Designing a helical minibinder against acylphosphatase

The starting design is a 92-residue minibinder that rests three helices against its target, an acylphosphatase from Eubacteriales.

Target sequence: MIRKHVIVRGRVQGVGFRYITSSIASKYHVTGWVRNEYDGSVEIEVQGPEHRVEMFLNELGQGYRFARIDSMDVTEIPTINALKEQQFRIRH

Starting design: DEEEEEEEYDELAEEAYREFAEEYADEMDESTVLKFRVDMVQDRFNYYLAKLYKMAKKKGNEESIKKVKDIFDENEKMFEKLMDIIDELAKQ

Predicted structure:
Amino acid sequence: MIRKHVIVRGRVQGVGFRYITSSIASKYHVTGWVRNEYDGSVEIEVQGPEHRVEMFLNELGQGYRFARIDSMDVTEIPTINALKEQQFRIRH
Amino acid sequence: DEEEEEEEYDELAEEAYREFAEEYADEMDESTVLKFRVDMVQDRFNYYLAKLYKMAKKKGNEESIKKVKDIFDENEKMFEKLMDIIDELAKQ
């Protein structure tokens, strides 16, 4: 189990990017959340087995036709108790 | 180039949310559709709020930067209340 903090920068707000992120997270069975930030970036925390988190990040970075990703800053952060977070959710 | 990108954003944003709504319409009940559309409005608002943030930052206007961050926070609280109301009505 690993946990990553991700900041996605680019033209990524207003185009449904959070929903695509949630869909990819469901596909790879990872947990966490995604939210918009005041500066136009999208913030993600994602947790799961290392190979699944890597597959999630790889597919997310391949692109989404309505968004332009300019950068993704990925850092590892401490894991949380899996019982406290059992799904991937969009934060509003 | 910037003006052209802004025109494309508006069209891309509209198309993105239309396509997402069409793809998932059969899987959504009335309250879920409403929450999705309300979230779409917030997503678009956040995009333009981020533009204002960047404008204030470029001008070095710290007062406006703080005001934009405050508006972002208040907007999140407002939309949480809207989502709660939709959820409450959906249970009846």
């Amino acid at each position: 189990m690993i946990r990553k903090h991700v900041i996605v920068r680019g033209r990524v707000q207003g185009v449904g990017f959070r929903y695509i992120t949630s869909s990819i997270a469901s596909k790879y069975h990872v947990t966490g959340w995604v939210r918009n930030e005041y500066d136009g970036s999208v913030e993600i925390e994602v947790q799961g087995p290392e190979h699944r988190v890597e597959m999630f990040l790889n597919e997310l970075g391949q692109g989404y036709r309505f968004a332009r990703i300019d950068s993704m800053d990925v850092t590892e952060i401490p894991t949380i108790n899996a019982l406290k977070e059992q799904q991937f959710r969009i934060r509003h | 180039d910037e003006e052209e990108e802004e025109e494309e954003y508006d069209e891309l944003a509209e198309e993105a949310y239309r396509e997402f709504a069409e793809e998932y319409a059969d899987e959504m009940d009335e309250s879920t559709v409403l929450k999705f559309r309300v979230d779409m409005v917030q997503d678009r608002f956040n995009y333009y709020l981020a533009k204002l943030y960047k404008m204030a930052k470029k001008k070095g206007n710290e007062e406006s930067i703080k005001k934009v961050k405050d508006i972002f926070d208040e907007n999140e609280k407002m939309f949480e209340k809207l989502m709660d109301i939709i959820d409450e009505l959906a249970k009846q």

Helix 1 lies along the target's loop from Gln13 to Gly16 and reaches its Arg65 and Phe66. Helix 2 meets the same loop and the target's Arg18 and Tyr19, while helix 3 covers target residues Asn36 to Tyr38 and the terminal His92. All structures here are computed rather than measured, so every effect on binding is a prediction. Substitutions always refer to the binder, and each trial is compared with the running best, initially the starting design.

Trial 1 combines E15D, D43N and K69Y. Binder Glu15 forms a salt bridge with target Arg65, and Lys69 touches target Tyr38. Binder Asp43 hydrogen-bonds to the target backbone from Gly14 to Gly16 and pairs with target Arg18. The variant's affinity is estimated to be far lower than that of the running best. No reliable pose emerges. Removing a charge that suits the loop's backbone NH groups is a plausible cause, but the three substitutions cannot be separated.

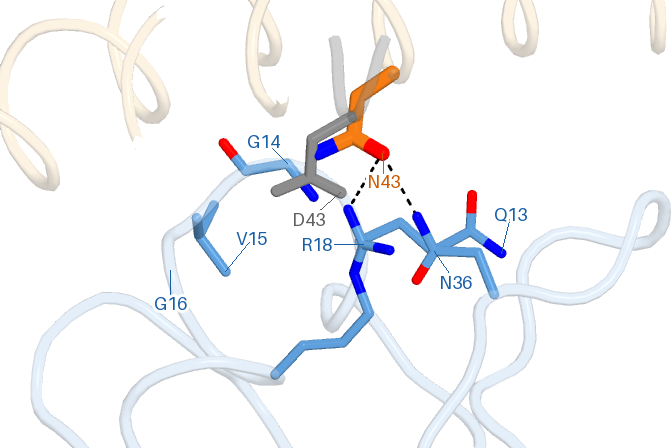
D43N beside target Gly14 to Gly16, Arg18 and Asn36, with the old side chain gray, the new one orange and target residues blue. In every panel, a dashed line is a polar contact in that particular model; the text counts only contacts that most of the models share.

Trial 2 makes E15V alone, replacing a glutamate that contacts target Arg65 and Phe66. It seems from the model that this variant binds about as strongly as the running best. Valine loses the salt bridge but still lies against Phe66, suggesting that this charge pair is dispensable.

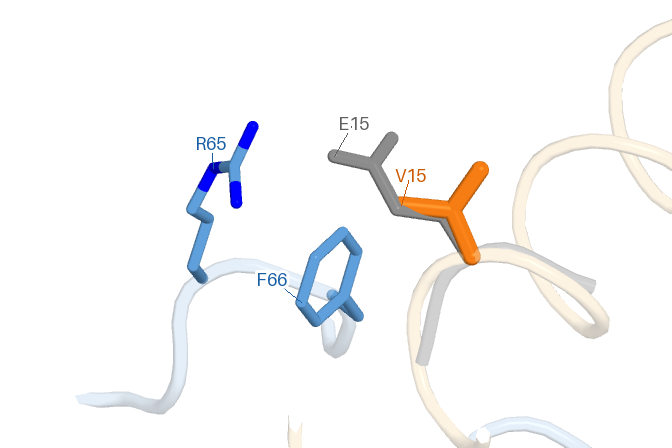
E15V with target Arg65 and Phe66.

Trial 3 makes D39P in helix 2, where the aspartate pairs with target Arg18 and hydrogen-bonds to target Tyr19 and His92. D39P appears, in the prediction, severely detrimental to binding. The binder cannot be placed with confidence. Proline lacks a backbone NH and probably distorts the helix.

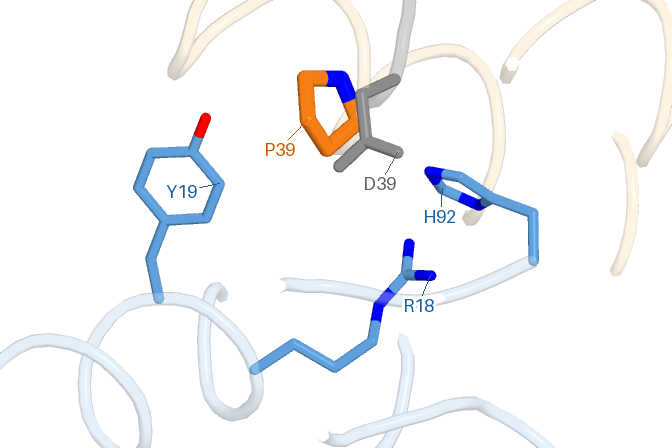
D39P with target Arg18, Tyr19 and His92.

Trial 4 combines F20Y, Y47K and E80Y. Binder Phe20 rests on target Tyr19, Tyr47 packs and hydrogen-bonds against target Gln13, and Glu80 grazes target His92. The likely effect is that binding gets much weaker. The new Tyr20 keeps its contact, but Lys47 scarcely reaches Gln13 and Tyr80 finds no stable partner. Losing the ring at position 47 may contribute.

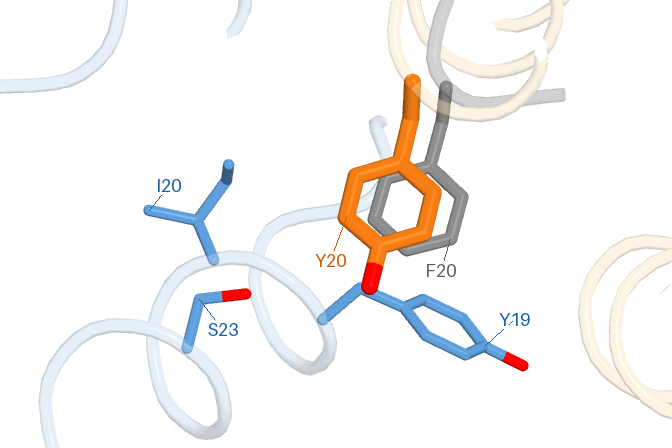
F20Y with target Tyr19, Ile20 and Ser23.

Trial 5 combines A16P, Y17N and F72Y. Binder Ala16 touches target Val15 and Phe66, Tyr17 covers target Gly14 to Gly16, and Phe72 covers target Asn36 to Tyr38. Should these substitutions be made, recognition of the target is expected to deteriorate sharply. Tyr72 preserves the ring's contacts, but Pro16 loses Val15 and Asn17 trades its packing for a hydrogen bond to Gly14. Binder Glu15 and Glu19 also slip off Phe66, pointing to a disturbed helix 1.

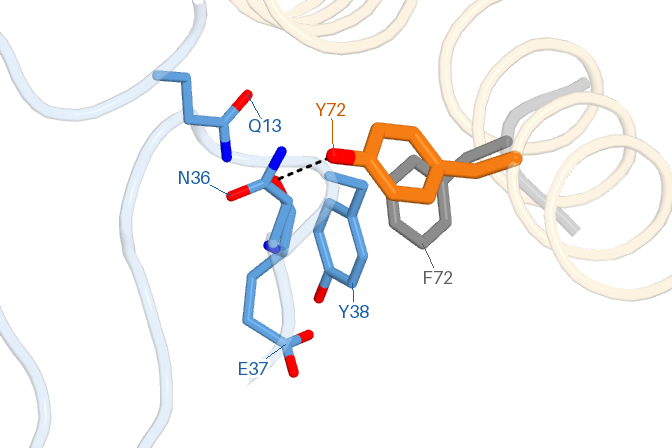
F72Y with target Gln13, Asn36, Glu37 and Tyr38.

Trial 6 combines L12R, E19Q and E80R. Binder Leu12 brushes target Arg11 and Phe66, Glu19 pairs with target Arg65, and Glu80 grazes target His92. On this prediction, the combination would make binding far weaker. Its pose is uncertain. Every substitution makes the binder more positive, which may suit this arginine-rich surface poorly.

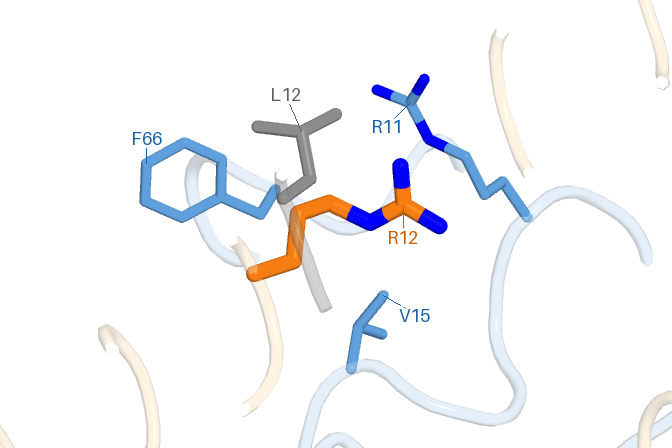
L12R with target Arg11, Val15 and Phe66.

Trial 7 makes F72I, replacing the helix 3 ring that covers target Asn36, Glu37 and Tyr38. The variant's affinity is estimated to be far below that of the running best. No dependable arrangement is found. A shorter, branched side chain presumably cannot span this patch as a flat ring does.

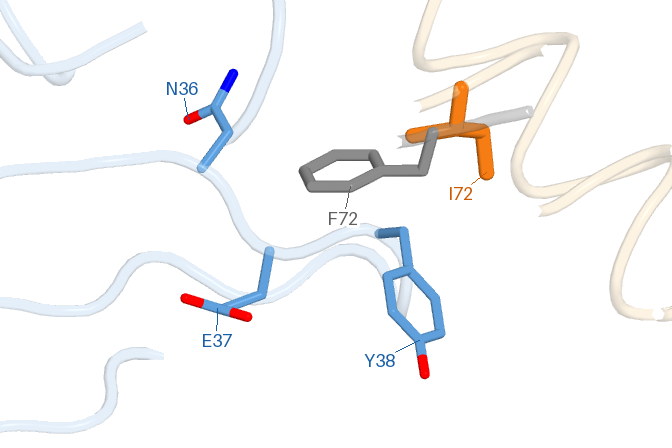
F72I with target Asn36, Glu37 and Tyr38.

Trial 8 makes D39L, removing the aspartate's polar bonds to target Arg18, Tyr19 and His92. It seems from the model that this variant binds more strongly than the running best, and D39L is carried forward. Leucine packs against target Arg18 and Ile90, while binder Gln42 now hydrogen-bonds to Arg18 and Met40 reaches target Gly16. The site apparently prefers a nonpolar, helix-friendly residue, so the proline's effect in trial 3 is hard to blame on the lost charge.

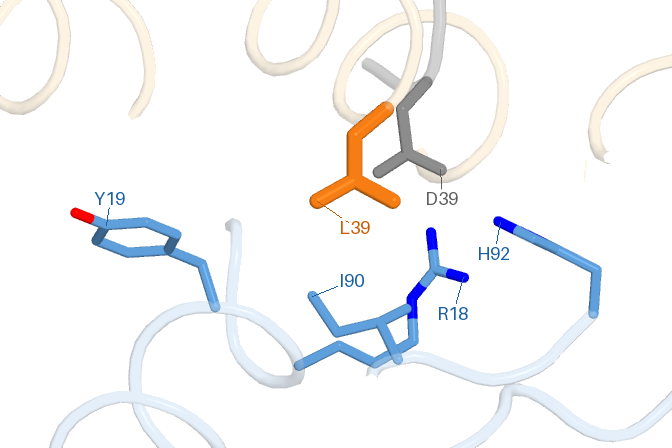
D39L with target Arg18, Tyr19, Ile90 and His92.

Trial 9 makes E76S in helix 3, where the glutamate leans on target His92. E76S appears beneficial to predicted binding and joins D39L in the running best. Serine hydrogen-bonds to the backbone of His92. A small, neutral donor may fit better than an acid beside the end of the target chain.

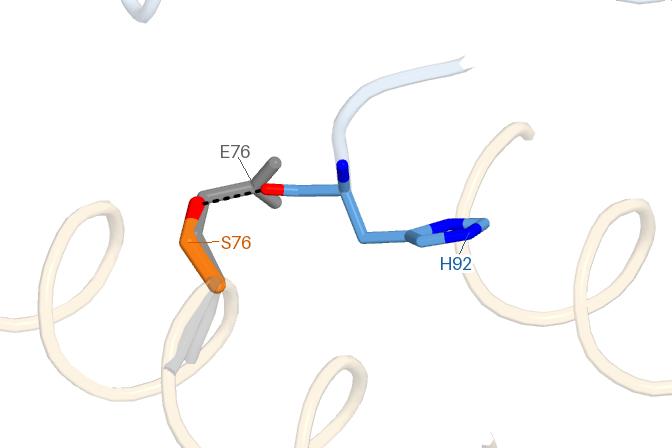
E76S with target His92.

Trial 10 combines D43R, F72L and E80D. Binder Asp43 grips the target's Gly14 loop, Phe72 covers target Asn36 to Tyr38, and Glu80 now engages target Arg89 and His92. The likely effect is that binding gets far weaker. No trustworthy pose results. Arginine would bring bulk and positive charge beside target Arg18, and position 72 again loses its ring, so either could be responsible.

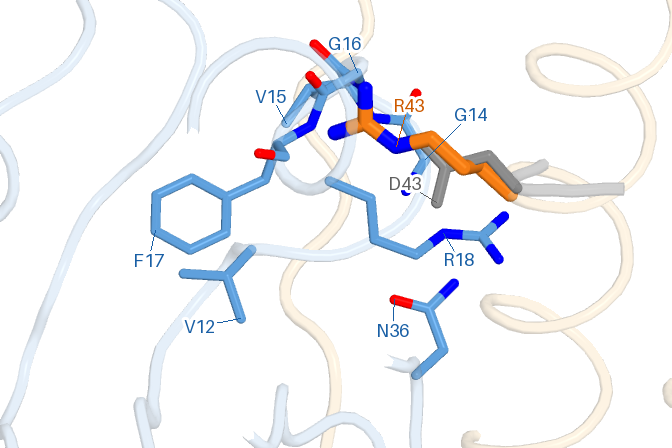
D43R, overlaid on the earlier design's pose, with target Gly14 to Arg18 and Asn36.

Trial 11 combines E15Q, Q42L and Y53L. Binder Glu15 pairs with target Arg65, Gln42 hydrogen-bonds to target Arg18 and His92, and Tyr53 lies on target Tyr38 and Asp39. Should these be made, recognition is predicted to deteriorate greatly. The placement is again unresolved. Since position 15 tolerated valine, suspicion falls on the two leucines, which remove a polar group and a ring.

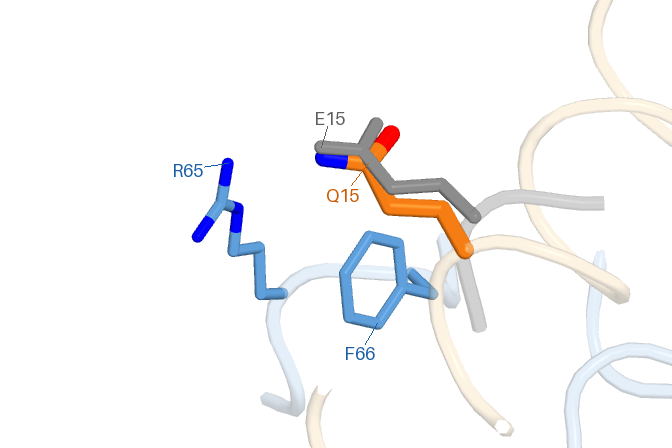
E15Q with target Arg65 and Phe66.

Trial 12 makes F20L, where the ring now touches target Tyr19, Ile20 and Tyr64. On this prediction, F20L would leave binding about the same, and it is not kept. Leucine retains the first two partners, suggesting that this position needs nonpolar bulk but not necessarily a ring.

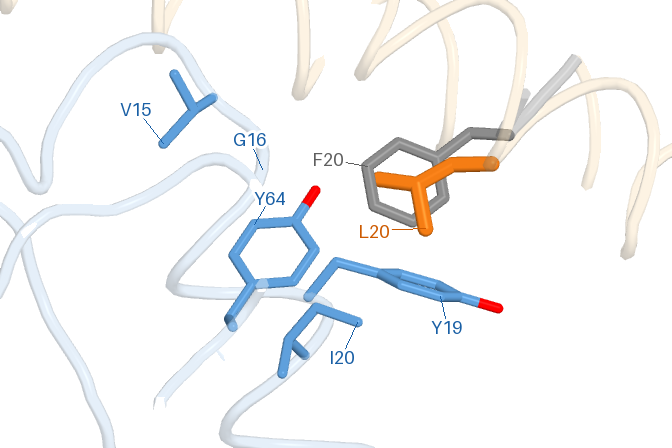
F20L with target Tyr19, Ile20 and Tyr64.

Trial 13 combines Y9D, E15Q and A50G. Binder Tyr9 packs on target Arg11, Gly14 and Val15, Glu15 pairs with target Arg65, and Ala50 lightly touches target Gln13 and Tyr38 to Gly40. The variant's affinity is estimated to be lower than that of the running best. Asp9 gains salt bridges to target Arg11 and Arg68 but leaves Gly14 and Val15, while Gln15 keeps only target Phe66. The new charge pairs apparently cannot offset the combined losses, which may include helix stability at Gly50.

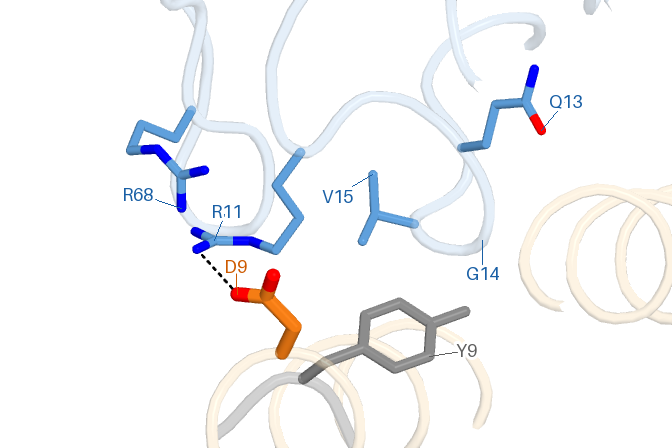
Y9D with target Arg11, Gly14, Val15 and Arg68.

Trial 14 makes Q42E, where glutamine hydrogen-bonds to target Arg18 and His92. It seems from the model that this variant binds about as strongly as the running best, which stays in place. Glutamate forms a salt bridge with Arg18 and retains His92. The cost of stripping water from the charge may cancel the gain.

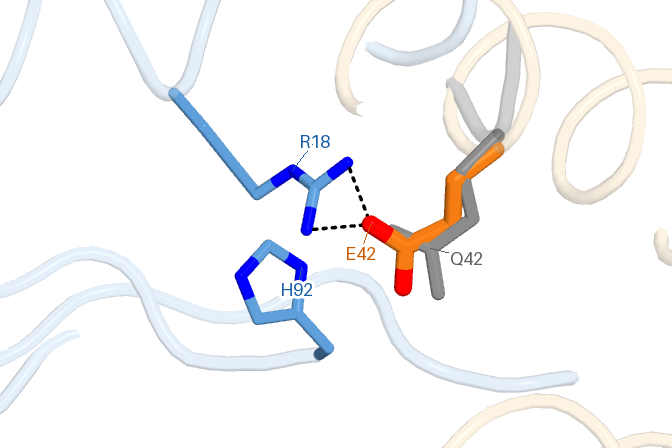
Q42E with target Arg18 and His92.

Trial 15 combines L12M, A50H and E80D. Binder Leu12 touches target Phe66, Ala50 skims the target's Tyr38 loop, and Glu80 engages target Arg89 and His92. The combination appears detrimental to predicted binding. His50 adds contacts with target Asp39 and Gly40, but Met12 shifts to target Arg11 and Asp80 loses Arg89. Binder Tyr9 also leaves target Gly14 and Val15. These losses probably outweigh the additions.

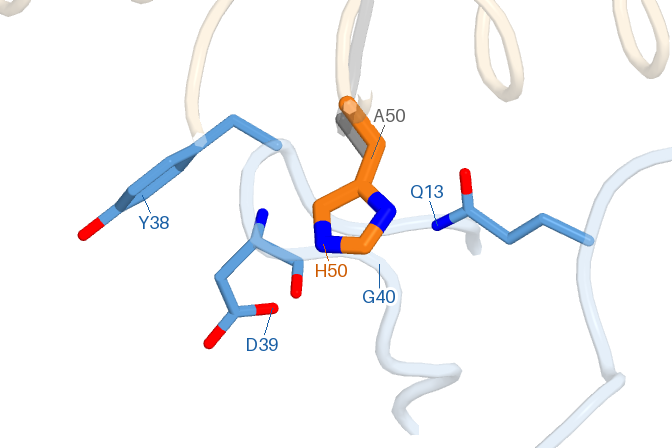
A50H with target Tyr38, Asp39 and Gly40.

Trial 16 makes M40F in helix 2, where methionine touches target Gly16. The likely effect is that binding gets neither stronger nor weaker, and methionine stays. The ring adds contact with target Val15 while binder Tyr9 loses it, perhaps an even exchange.

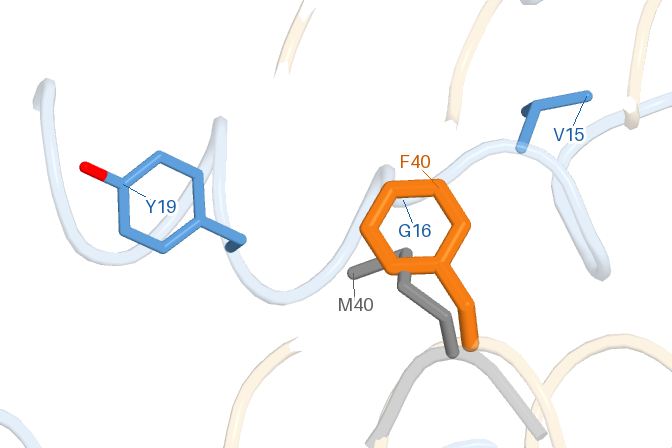
M40F with target Val15, Gly16 and Tyr19.

Trial 17 combines L12I, F20I and Q42E. Binder Leu12 touches target Phe66, Phe20 meets target Tyr19, Ile20 and Tyr64, and Gln42 bonds to target Arg18 and His92. Should these be made, recognition is predicted to improve, and all three are kept. Binder Ile12 spans target Arg11 and Phe66, binder Ile20 trades Tyr64 for target Gly16, and Glu42 pairs with Arg18. Binder Tyr17 settles onto target Gly14 and Val15 as Tyr9 loses some packing. Because Q42E alone changed little, the isoleucines may supply the gain, although neither is tested separately.

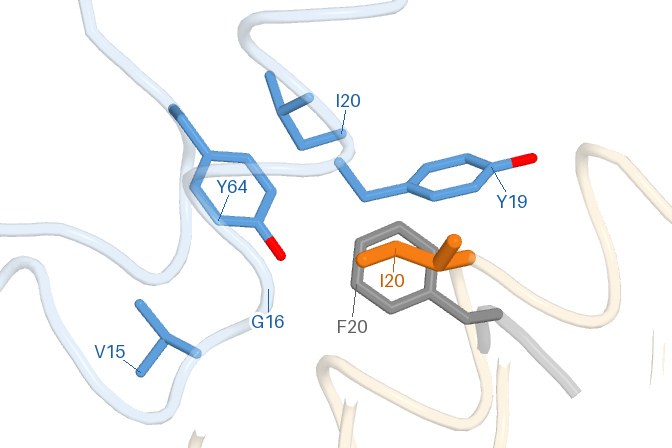
F20I with target Gly16, Tyr19, Ile20 and Tyr64.

This variant is the best overall. It carries L12I, F20I, D39L, Q42E and E76S, and is predicted, with a confidently modeled interface, to bind far better than the starting design.

Final design: DEEEEEEEYDEIAEEAYREIAEEYADEMDESTVLKFRVLMVEDRFNYYLAKLYKMAKKKGNEESIKKVKDIFDENSKMFEKLMDIIDELAKQ

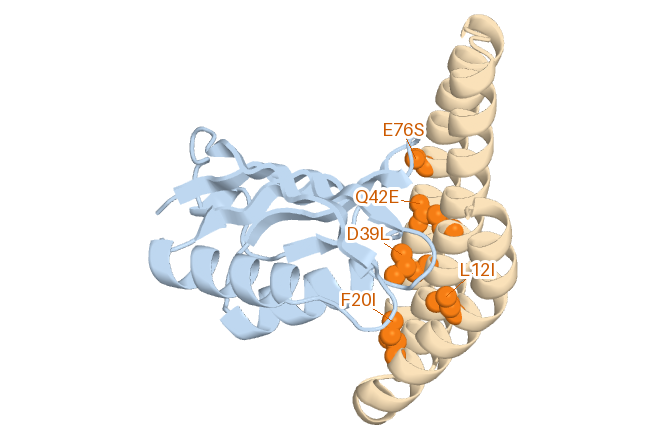
The final complex, with the target pale blue, the binder pale orange and side chains differing from the start as orange spheres.

The predictions favor a binder that holds the target's Gly14 to Gly16 backbone with Asp43 and surrounds that loop with Tyr9, Tyr17 and Tyr47, though these positions were only changed alongside others. Single substitutions give firmer support for an aromatic ring at binder position 72, leucine at 39 near target Ile90, and serine at 76 beside target His92. The best design also has branched nonpolar side chains at 12 and 20, and position 42 accepts glutamine or glutamate facing target Arg18. The predictions disfavor prolines within the contacting helices, loss of the ring at 72, and combinations that add positive charge near the target's arginines. They give little reason to seek salt bridges at the expense of close packing.